Biochemist: The target is a thioesterase from Chloroflexota, possibly one domain of it: MREFRYQHEIEVRYGDLDPQGHVNNAKFFTYVEQARISYVIDLGLWEGKSFFDIGFILAEARLTFDSPIHFGQKPQVNVRVSRMGNKSLTMEYLLLDAESGEKFASGESVLVTYDYRSQTAIPIPESWRKVIEEFEGITEEK

The starting nanobody, numbered sequentially, is: QVQLVESGGGLVQPGRSLRLSCAASGYDVSKYLMAWYRQAPGKQRELVASITYRGNTYYADSVKGRFTISRDNGKNTVYLQMNSLKPEDTAVYYCNVIAGGYWGQGTQVTVSS

The two are predicted to dock like this:
Amino acid sequence: MREFRYQHEIEVRYGDLDPQGHVNNAKFFTYVEQARISYVIDLGLWEGKSFFDIGFILAEARLTFDSPIHFGQKPQVNVRVSRMGNKSLTMEYLLLDAESGEKFASGESVLVTYDYRSQTAIPIPESWRKVIEEFEGITEEK
Amino acid sequence: QVQLVESGGGLVQPGRSLRLSCAASGYDVSKYLMAWYRQAPGKQRELVASITYRGNTYYADSVKGRFTISRDNGKNTVYLQMNSLKPEDTAVYYCNVIAGGYWGQGTQVTVSS
């Protein structure tokens, strides 16, 4: 079983709260999105500077909510790539309290590599594939 | 020419420390995902620690809390501080960029009484 090798900490903002004082469940997807972008940039895959850069399009996202996040807690989004296809990959997420280890949520997303200039799905660039595979410890049948 | 040279290995007793160095030439270590790997006799090479562009670090469970990866951009060097060494840490240690494709000779670390 592969462990998570990348974490991104989230600052809970007052505006993230619902009327009951918990982080709105819709904001969990925003936290996951930020962690995904942080992963991609921090691994040197995307610089975040150009509309016409090659990037990822979210094709599917799913979260299971285990416990609420309260104001003042420090969510940590653990991110990994669990599977790579030709033009797509699956990311998995585990949201924990950075201090207590309490599980807030878990889930996954399917991302498609996309060339914004040509407006088409493209194969994952070989350089991106090599970096992600080695970083994650993914071994594929040749 | 890109070159990574590992040094700092040796024979030490259990519980002692070593600091490994990885001197780079031909590219800037601050602009790459840098990593330390190790390979014990008869085993596959494994990732021990990595450091990302913005300093996010990863450690294998077997070394977490004992090893620290860092880099000194002024010296273009990546370090692995290895504390509380155990016999199971015995291996040849390599540094590389993630997905680098080249492997040097590494530096031998032997932890034995």

Structural biologist: All structures and binding changes here come from computation, not from measurement.

Biochemist: What does Leu33→Val + Tyr58→Gln do to the nanobody?

Structural biologist: Computed binding goes down. In the parent sequence, Leu33 in CDR1 rests against target Leu43, while Tyr58 in CDR2 hydrogen-bonds to target Glu3 and lies against Arg5. The variant has no reliable pose. A shorter reach at 33 or the missing ring at 58 could be responsible.

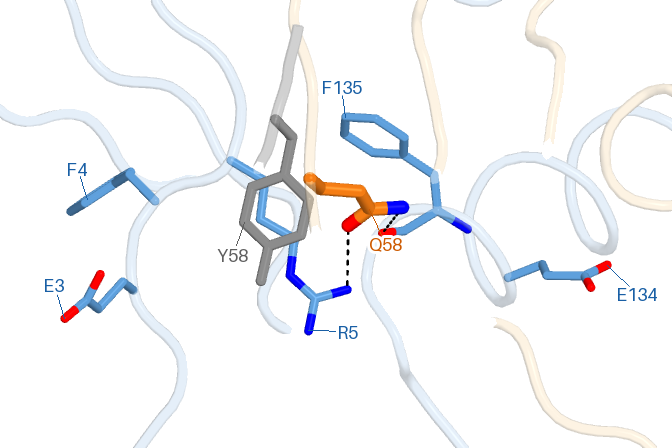
Tyr58→Gln near target Glu3, Phe4 and Arg5, with the old side chain gray, the new one orange and target residues blue. Here and below, any dashes link polar atoms that lie close in one sampled model; the description keeps to bonds found in a majority of the models.

Biochemist: And Leu33→Asp + Arg54→Lys?

Structural biologist: Predicted affinity falls sharply, and the model cannot place the binder confidently. Arg54 in CDR2 had hydrogen-bonded to target Ser38 and Asp42. Aspartate at 33 would bring negative charge near the target's oily Leu43 and acidic Asp42, a plausible problem, though either substitution could contribute.

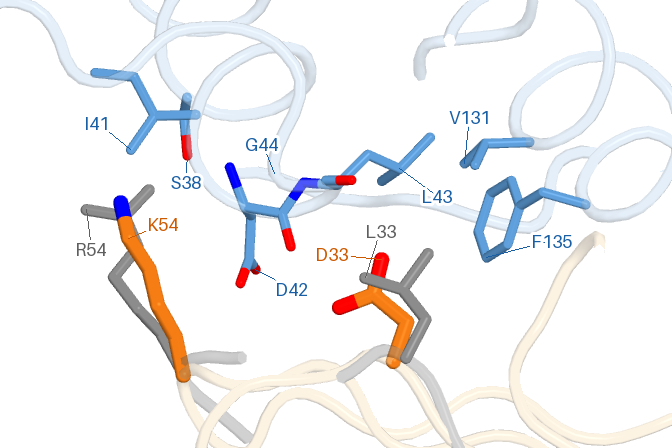
Leu33→Asp + Arg54→Lys on the parent pose, near target Ser38, Asp42 and Leu43.

Biochemist: What about Tyr58→Phe + Gly100→Ala?

Structural biologist: The pair is predicted to be tolerated, without gain, so the parent sequence stays. Phe58 gives up the hydrogen bond to target Glu3 but packs along Glu3, Phe4 and Arg5, suggesting the hydroxyl is dispensable. Position 100 in CDR3 goes from grazing target Glu134 to no consistent contact.

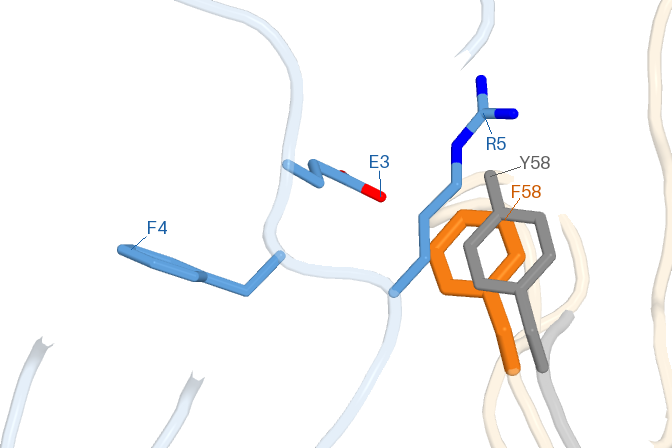
Tyr58→Phe beside target Glu3, Phe4 and Arg5.

Biochemist: How does Leu33→Asp + Tyr53→Met fare?

Structural biologist: It is far less likely to bind, by the model, and has no dependable pose. Tyr53 in CDR2 had covered target Leu43 and Gly44, with a backbone hydrogen bond to Asp42. Asp33 has now failed with different partners, which makes it the likelier cause.

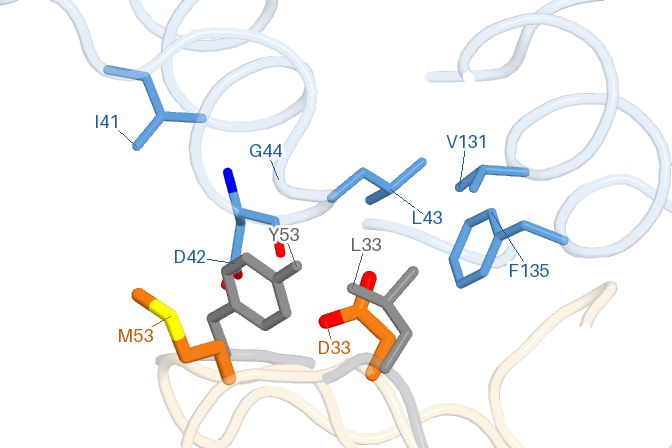
Leu33→Asp + Tyr53→Met on the parent pose, near target Asp42, Leu43 and Gly44.

Biochemist: What happens with Thr52→Asn + Arg54→Lys?

Structural biologist: Computed binding goes up, and this becomes the parent sequence. The pose shifts. In CDR2, Thr52 had hydrogen-bonded to target Asp42, whereas Asn52 bonds to Tyr6. Lys54 leaves Ser38 and Asp42 to lie against His8, and binder Leu33 moves from target Leu43 to Tyr6. The gain may come from the whole rearrangement. Lys54 being acceptable here casts further suspicion on Asp33.

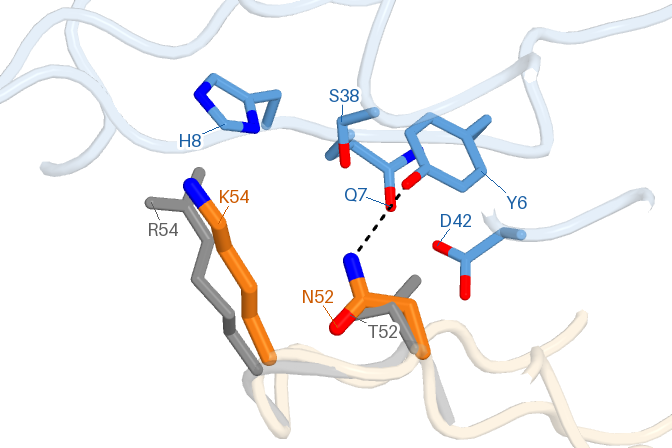
Thr52→Asn + Arg54→Lys near target Tyr6, His8 and Asp42, with the old binder laid onto the new pose.

Biochemist: From there, Leu33→Ile + Tyr58→Val?

Structural biologist: That is a predicted loss. Ile33 keeps leucine's contacts with target Tyr6, Asp42 and Phe135, but a backbone-to-backbone hydrogen bond with Asp42 goes. Val58 lies along target Arg5, Tyr6 and Gln7 without bonding to Glu3, and the salt bridge from framework Arg45 to target Glu134 disappears. Branching next to the backbone may fit poorly at either position.

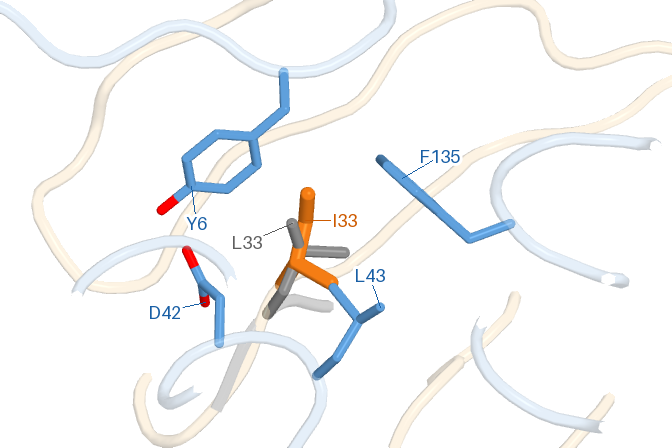
Leu33→Ile among target Tyr6, Asp42, Leu43 and Phe135.

Biochemist: And Leu33→Asn + Ile98→Tyr?

Structural biologist: It is predicted to be very damaging, leaving the pose uncertain. Ile98 in CDR3 had nestled against target Leu43 and Phe135, and Leu33 also touches Phe135. A polar amide and a bulky ring could each upset that hydrophobic patch.

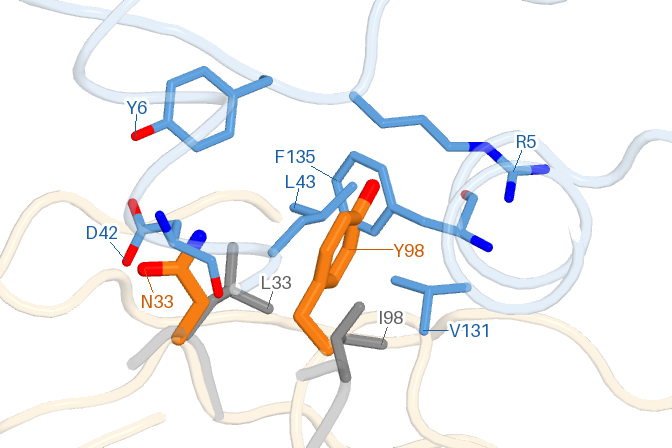
Leu33→Asn + Ile98→Tyr on the parent pose, near target Tyr6, Leu43 and Phe135.

Biochemist: What about Leu33→Pro + Asn52→Asp?

Structural biologist: Predicted affinity falls steeply, with no trustworthy pose. Proline lacks the backbone NH that Leu33 can offer target Asp42. Aspartate would replace the neutral amide bonded to target Tyr6 with a negative charge near Asp42. Either might be enough.

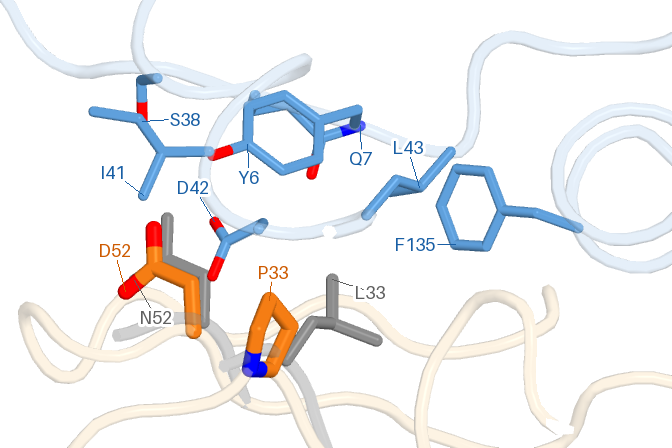
Leu33→Pro + Asn52→Asp on the parent pose, near target Tyr6 and Asp42.

Biochemist: Does Tyr53→Phe + Thr57→Met change anything?

Structural biologist: Computed binding holds about level, so neither is kept. Phe53 reproduces tyrosine's packing on target Ser38, Ile41 and Asp42, and its backbone hydrogen bond to Asp42, so the hydroxyl seems unnecessary. Position 57 in CDR2 only brushes target Gln7 either way.

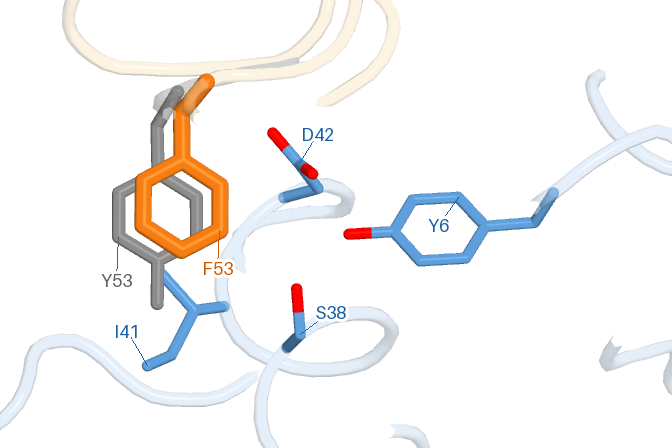
Tyr53→Phe beside target Ser38, Ile41 and Asp42.

Biochemist: How about Lys54→His + Ile98→Val?

Structural biologist: The model finds it more likely to bind, and both substitutions join the parent sequence. The smaller Val98 still packs against target Leu43 and Phe135, while His54 touches His8 more lightly than lysine did. Framework Tyr37 gains packing on target Glu134, and Tyr58 on Glu3, but Tyr32 loses its packing on Asp42 and Gly44. The binder may seat better, though neither substitution can take the credit alone.

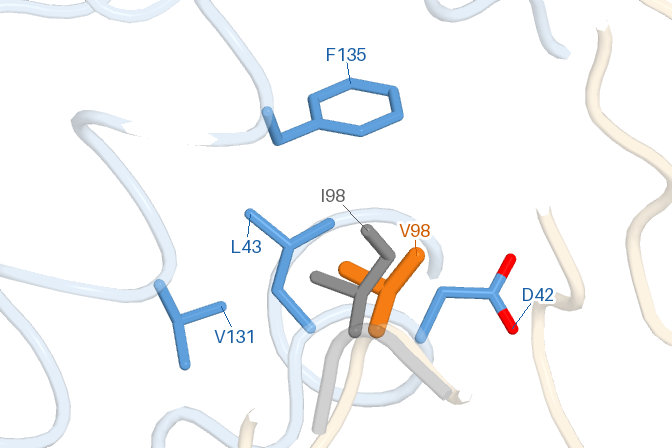
Ile98→Val beside target Leu43, Val131 and Phe135.

Biochemist: Next, Tyr53→Arg + Thr57→Ser?

Structural biologist: Predicted affinity is essentially unchanged, and the parent sequence stands. Where Tyr53 simply leaned on target Asp42, arginine adds a salt bridge to it, a hydrogen bond to Ser38 and packing on Ile41. Ser57 still only skims target Gln7. Perhaps the cost of pulling the charges out of water cancels their attraction.

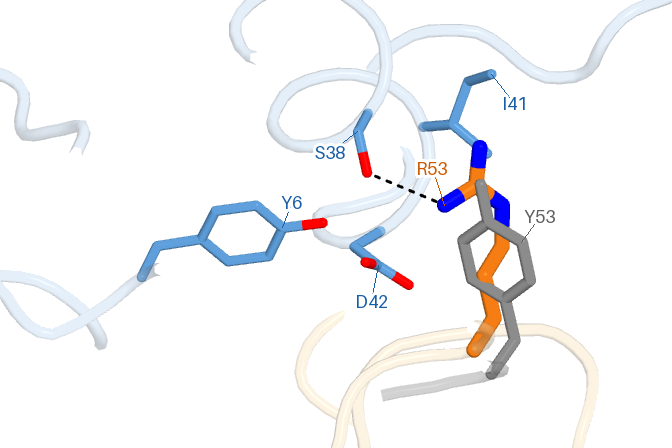
Tyr53→Arg beside target Ser38, Ile41 and Asp42.

Biochemist: And Gly100→Ser + Gly101→Leu in CDR3?

Structural biologist: Computed binding goes down. Both glycines had only grazed the target. Ser100 makes no lasting contact, while Leu101 packs on the target helix at Lys130, Val131 and Glu134. However, binder Leu33 loses target Tyr6, and Tyr37 loses its hydrogen bond to the Glu134 backbone. The added bulk may push the binder out of position.

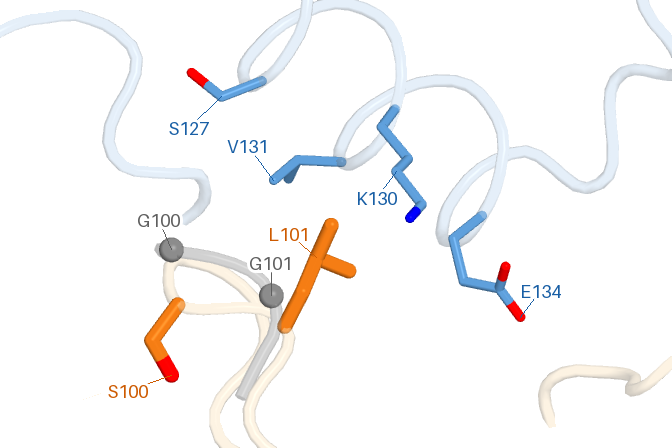
Gly100→Ser + Gly101→Leu near target Lys130, Val131 and Glu134.

Biochemist: What does Leu33→Gly + Ala99→Val give?

Structural biologist: A large predicted loss, and no settled pose. Glycine removes the side chain that lay against target Tyr6, Asp42 and Phe135. Ala99 in CDR3 had sat against target Leu43, where valine may be too wide.

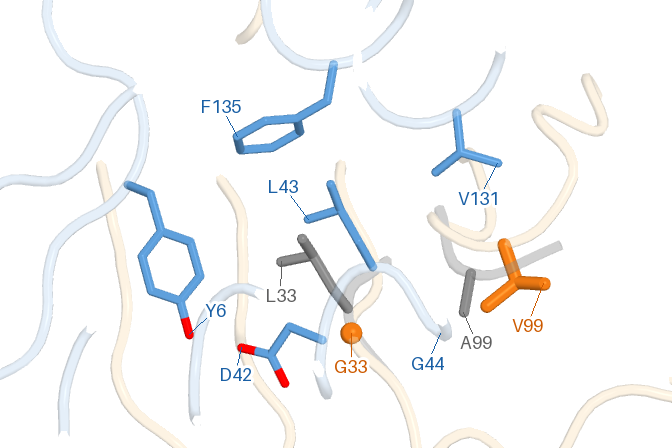
Leu33→Gly + Ala99→Val on the parent pose, near target Tyr6, Leu43 and Phe135.

Biochemist: And Asn52→Val + Ala99→Thr?

Structural biologist: This is predicted to be severely damaging, again without a reliable pose. Asn52 only lightly touches target Tyr6, Gln7 and Asp42 in this parent sequence. Both variants with a branched residue at 99 fare badly, hinting at little room beside target Leu43, but each carries another suspect substitution.

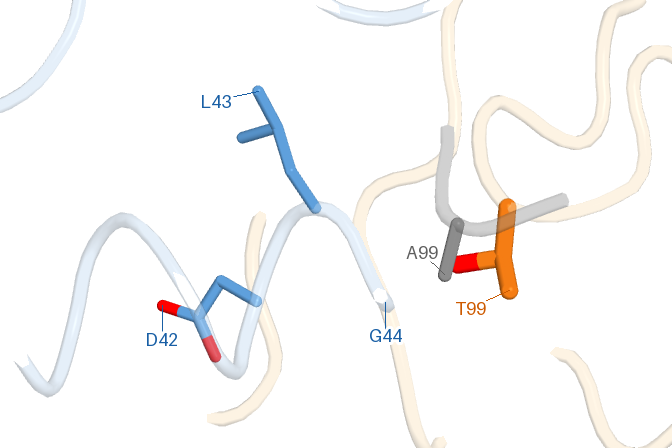
Ala99→Thr on the parent pose, near target Asp42, Leu43 and Gly44.

Biochemist: What about Asn52→Ser + Gly101→Pro?

Structural biologist: Predicted affinity falls. Ser52 packs on target Tyr6, but Pro101 loses glycine's faint contact with Val131. Although CDR1 regains contacts around target Asp42, framework Tyr37 lets go of Glu134 and framework Leu47 leaves Phe135. Proline may stiffen CDR3 in a way that weakens the framework's hold.

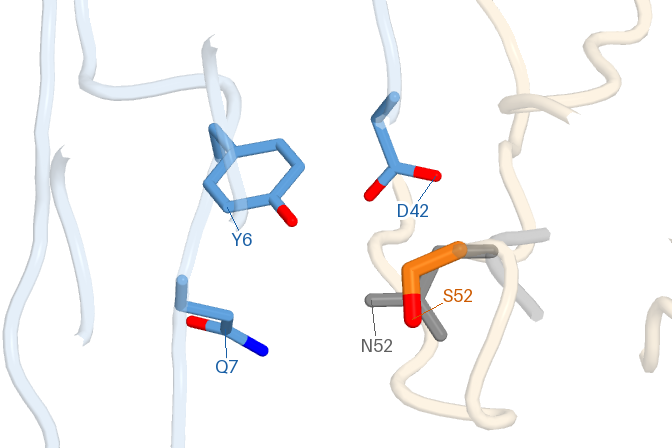
Asn52→Ser near target Tyr6, Gln7 and Asp42.

Biochemist: How does Leu33→Arg + Tyr58→Asn do?

Structural biologist: Computed binding goes down sharply. Arg33 keeps contact with target Tyr6 and Phe135 and even forms a salt bridge with Asp42. Asn58 trades target Glu3 for a hydrogen bond to Gln7, and binder Ala99 comes off Leu43. The contacts alone hardly explain so large a drop. Burying a charge or losing the ring might.

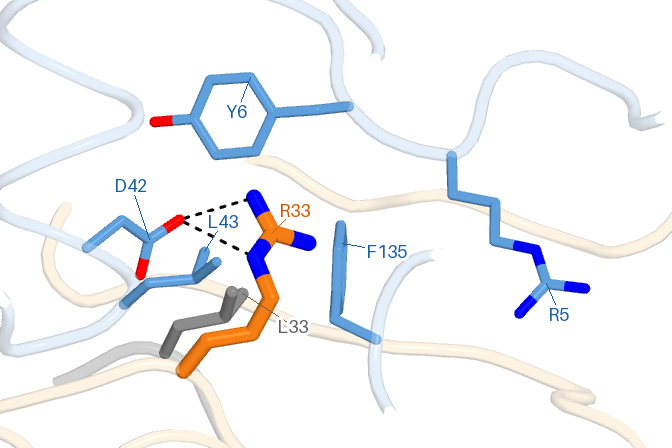
Leu33→Arg among target Tyr6, Asp42, Leu43 and Phe135.

Biochemist: And Tyr32→Ser + Tyr53→Ser?

Structural biologist: The pair is predicted to be advantageous and is carried forward. Tyr32 in CDR1 had only skimmed target Asp42, and Ser32 makes no persistent contact. Ser53 replaces ring packing on Asp42 with side-chain and backbone hydrogen bonds. Binder Leu33 regains target Leu43, while Asn52 packs on Tyr6 and bonds to the Gln7 backbone. Removing the rings may let the loops settle closer.

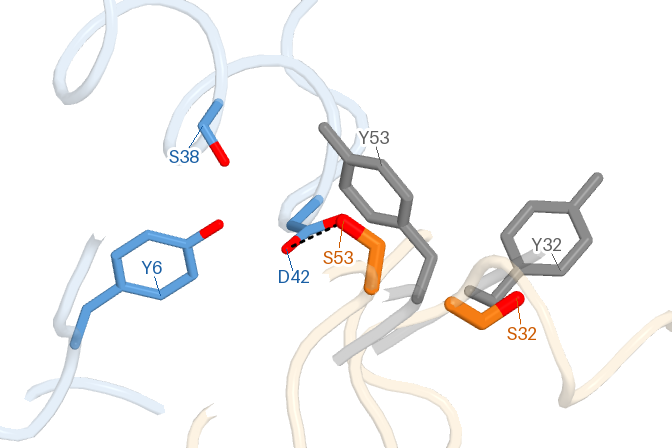
Tyr32→Ser + Tyr53→Ser near target Tyr6, Ser38 and Asp42.

Biochemist: Which design comes out best overall?

Structural biologist: That last variant, which differs from the start by Tyr32→Ser + Thr52→Asn + Tyr53→Ser + Arg54→His + Ile98→Val. Its predicted binding is far better, and its modelled interface is confident: QVQLVESGGGLVQPGRSLRLSCAASGYDVSKSLMAWYRQAPGKQRELVASINSHGNTYYADSVKGRFTISRDNGKNTVYLQMNSLKPEDTAVYYCNVVAGGYWGQGTQVTVSS

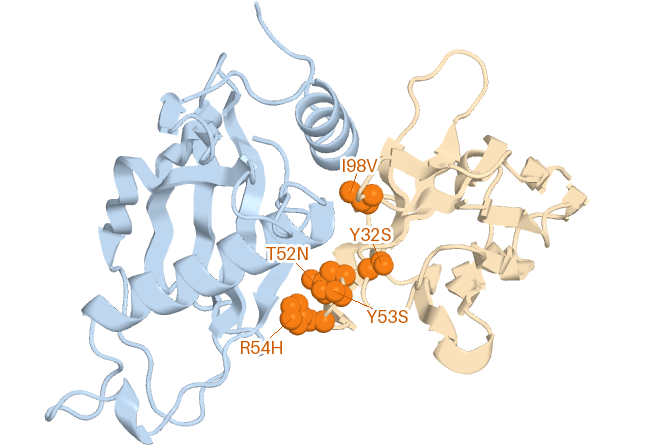
The final complex, with the target pale blue, the binder pale orange and side chains that differ from the start as orange spheres.

Biochemist: So what does this target want from a binder?

Structural biologist: The predictions favor modest hydrophobic side chains on target Leu43 and Phe135: leucine at binder 33, which also reaches Tyr6 and Asp42, valine at 98 and alanine at 99. In CDR2 they favor neutral polar residues, with Asn52 bonding to the target's Gln7 backbone, Ser53 to Asp42 and His54 to Ser38, plus an aromatic ring at 58 against Arg5. A small residue suits 32. The framework matters too, with Tyr37, Arg45 and Trp103 meeting target Glu134, and Leu47 against Arg5 and Phe135.

They disfavor replacing Leu33, enlarging 98 or 99, and putting leucine or proline at 101, although every substitution came paired, so individual blame is an inference. Extra contacts are no guarantee either: neither variant with a new salt bridge to target Asp42 improves predicted binding.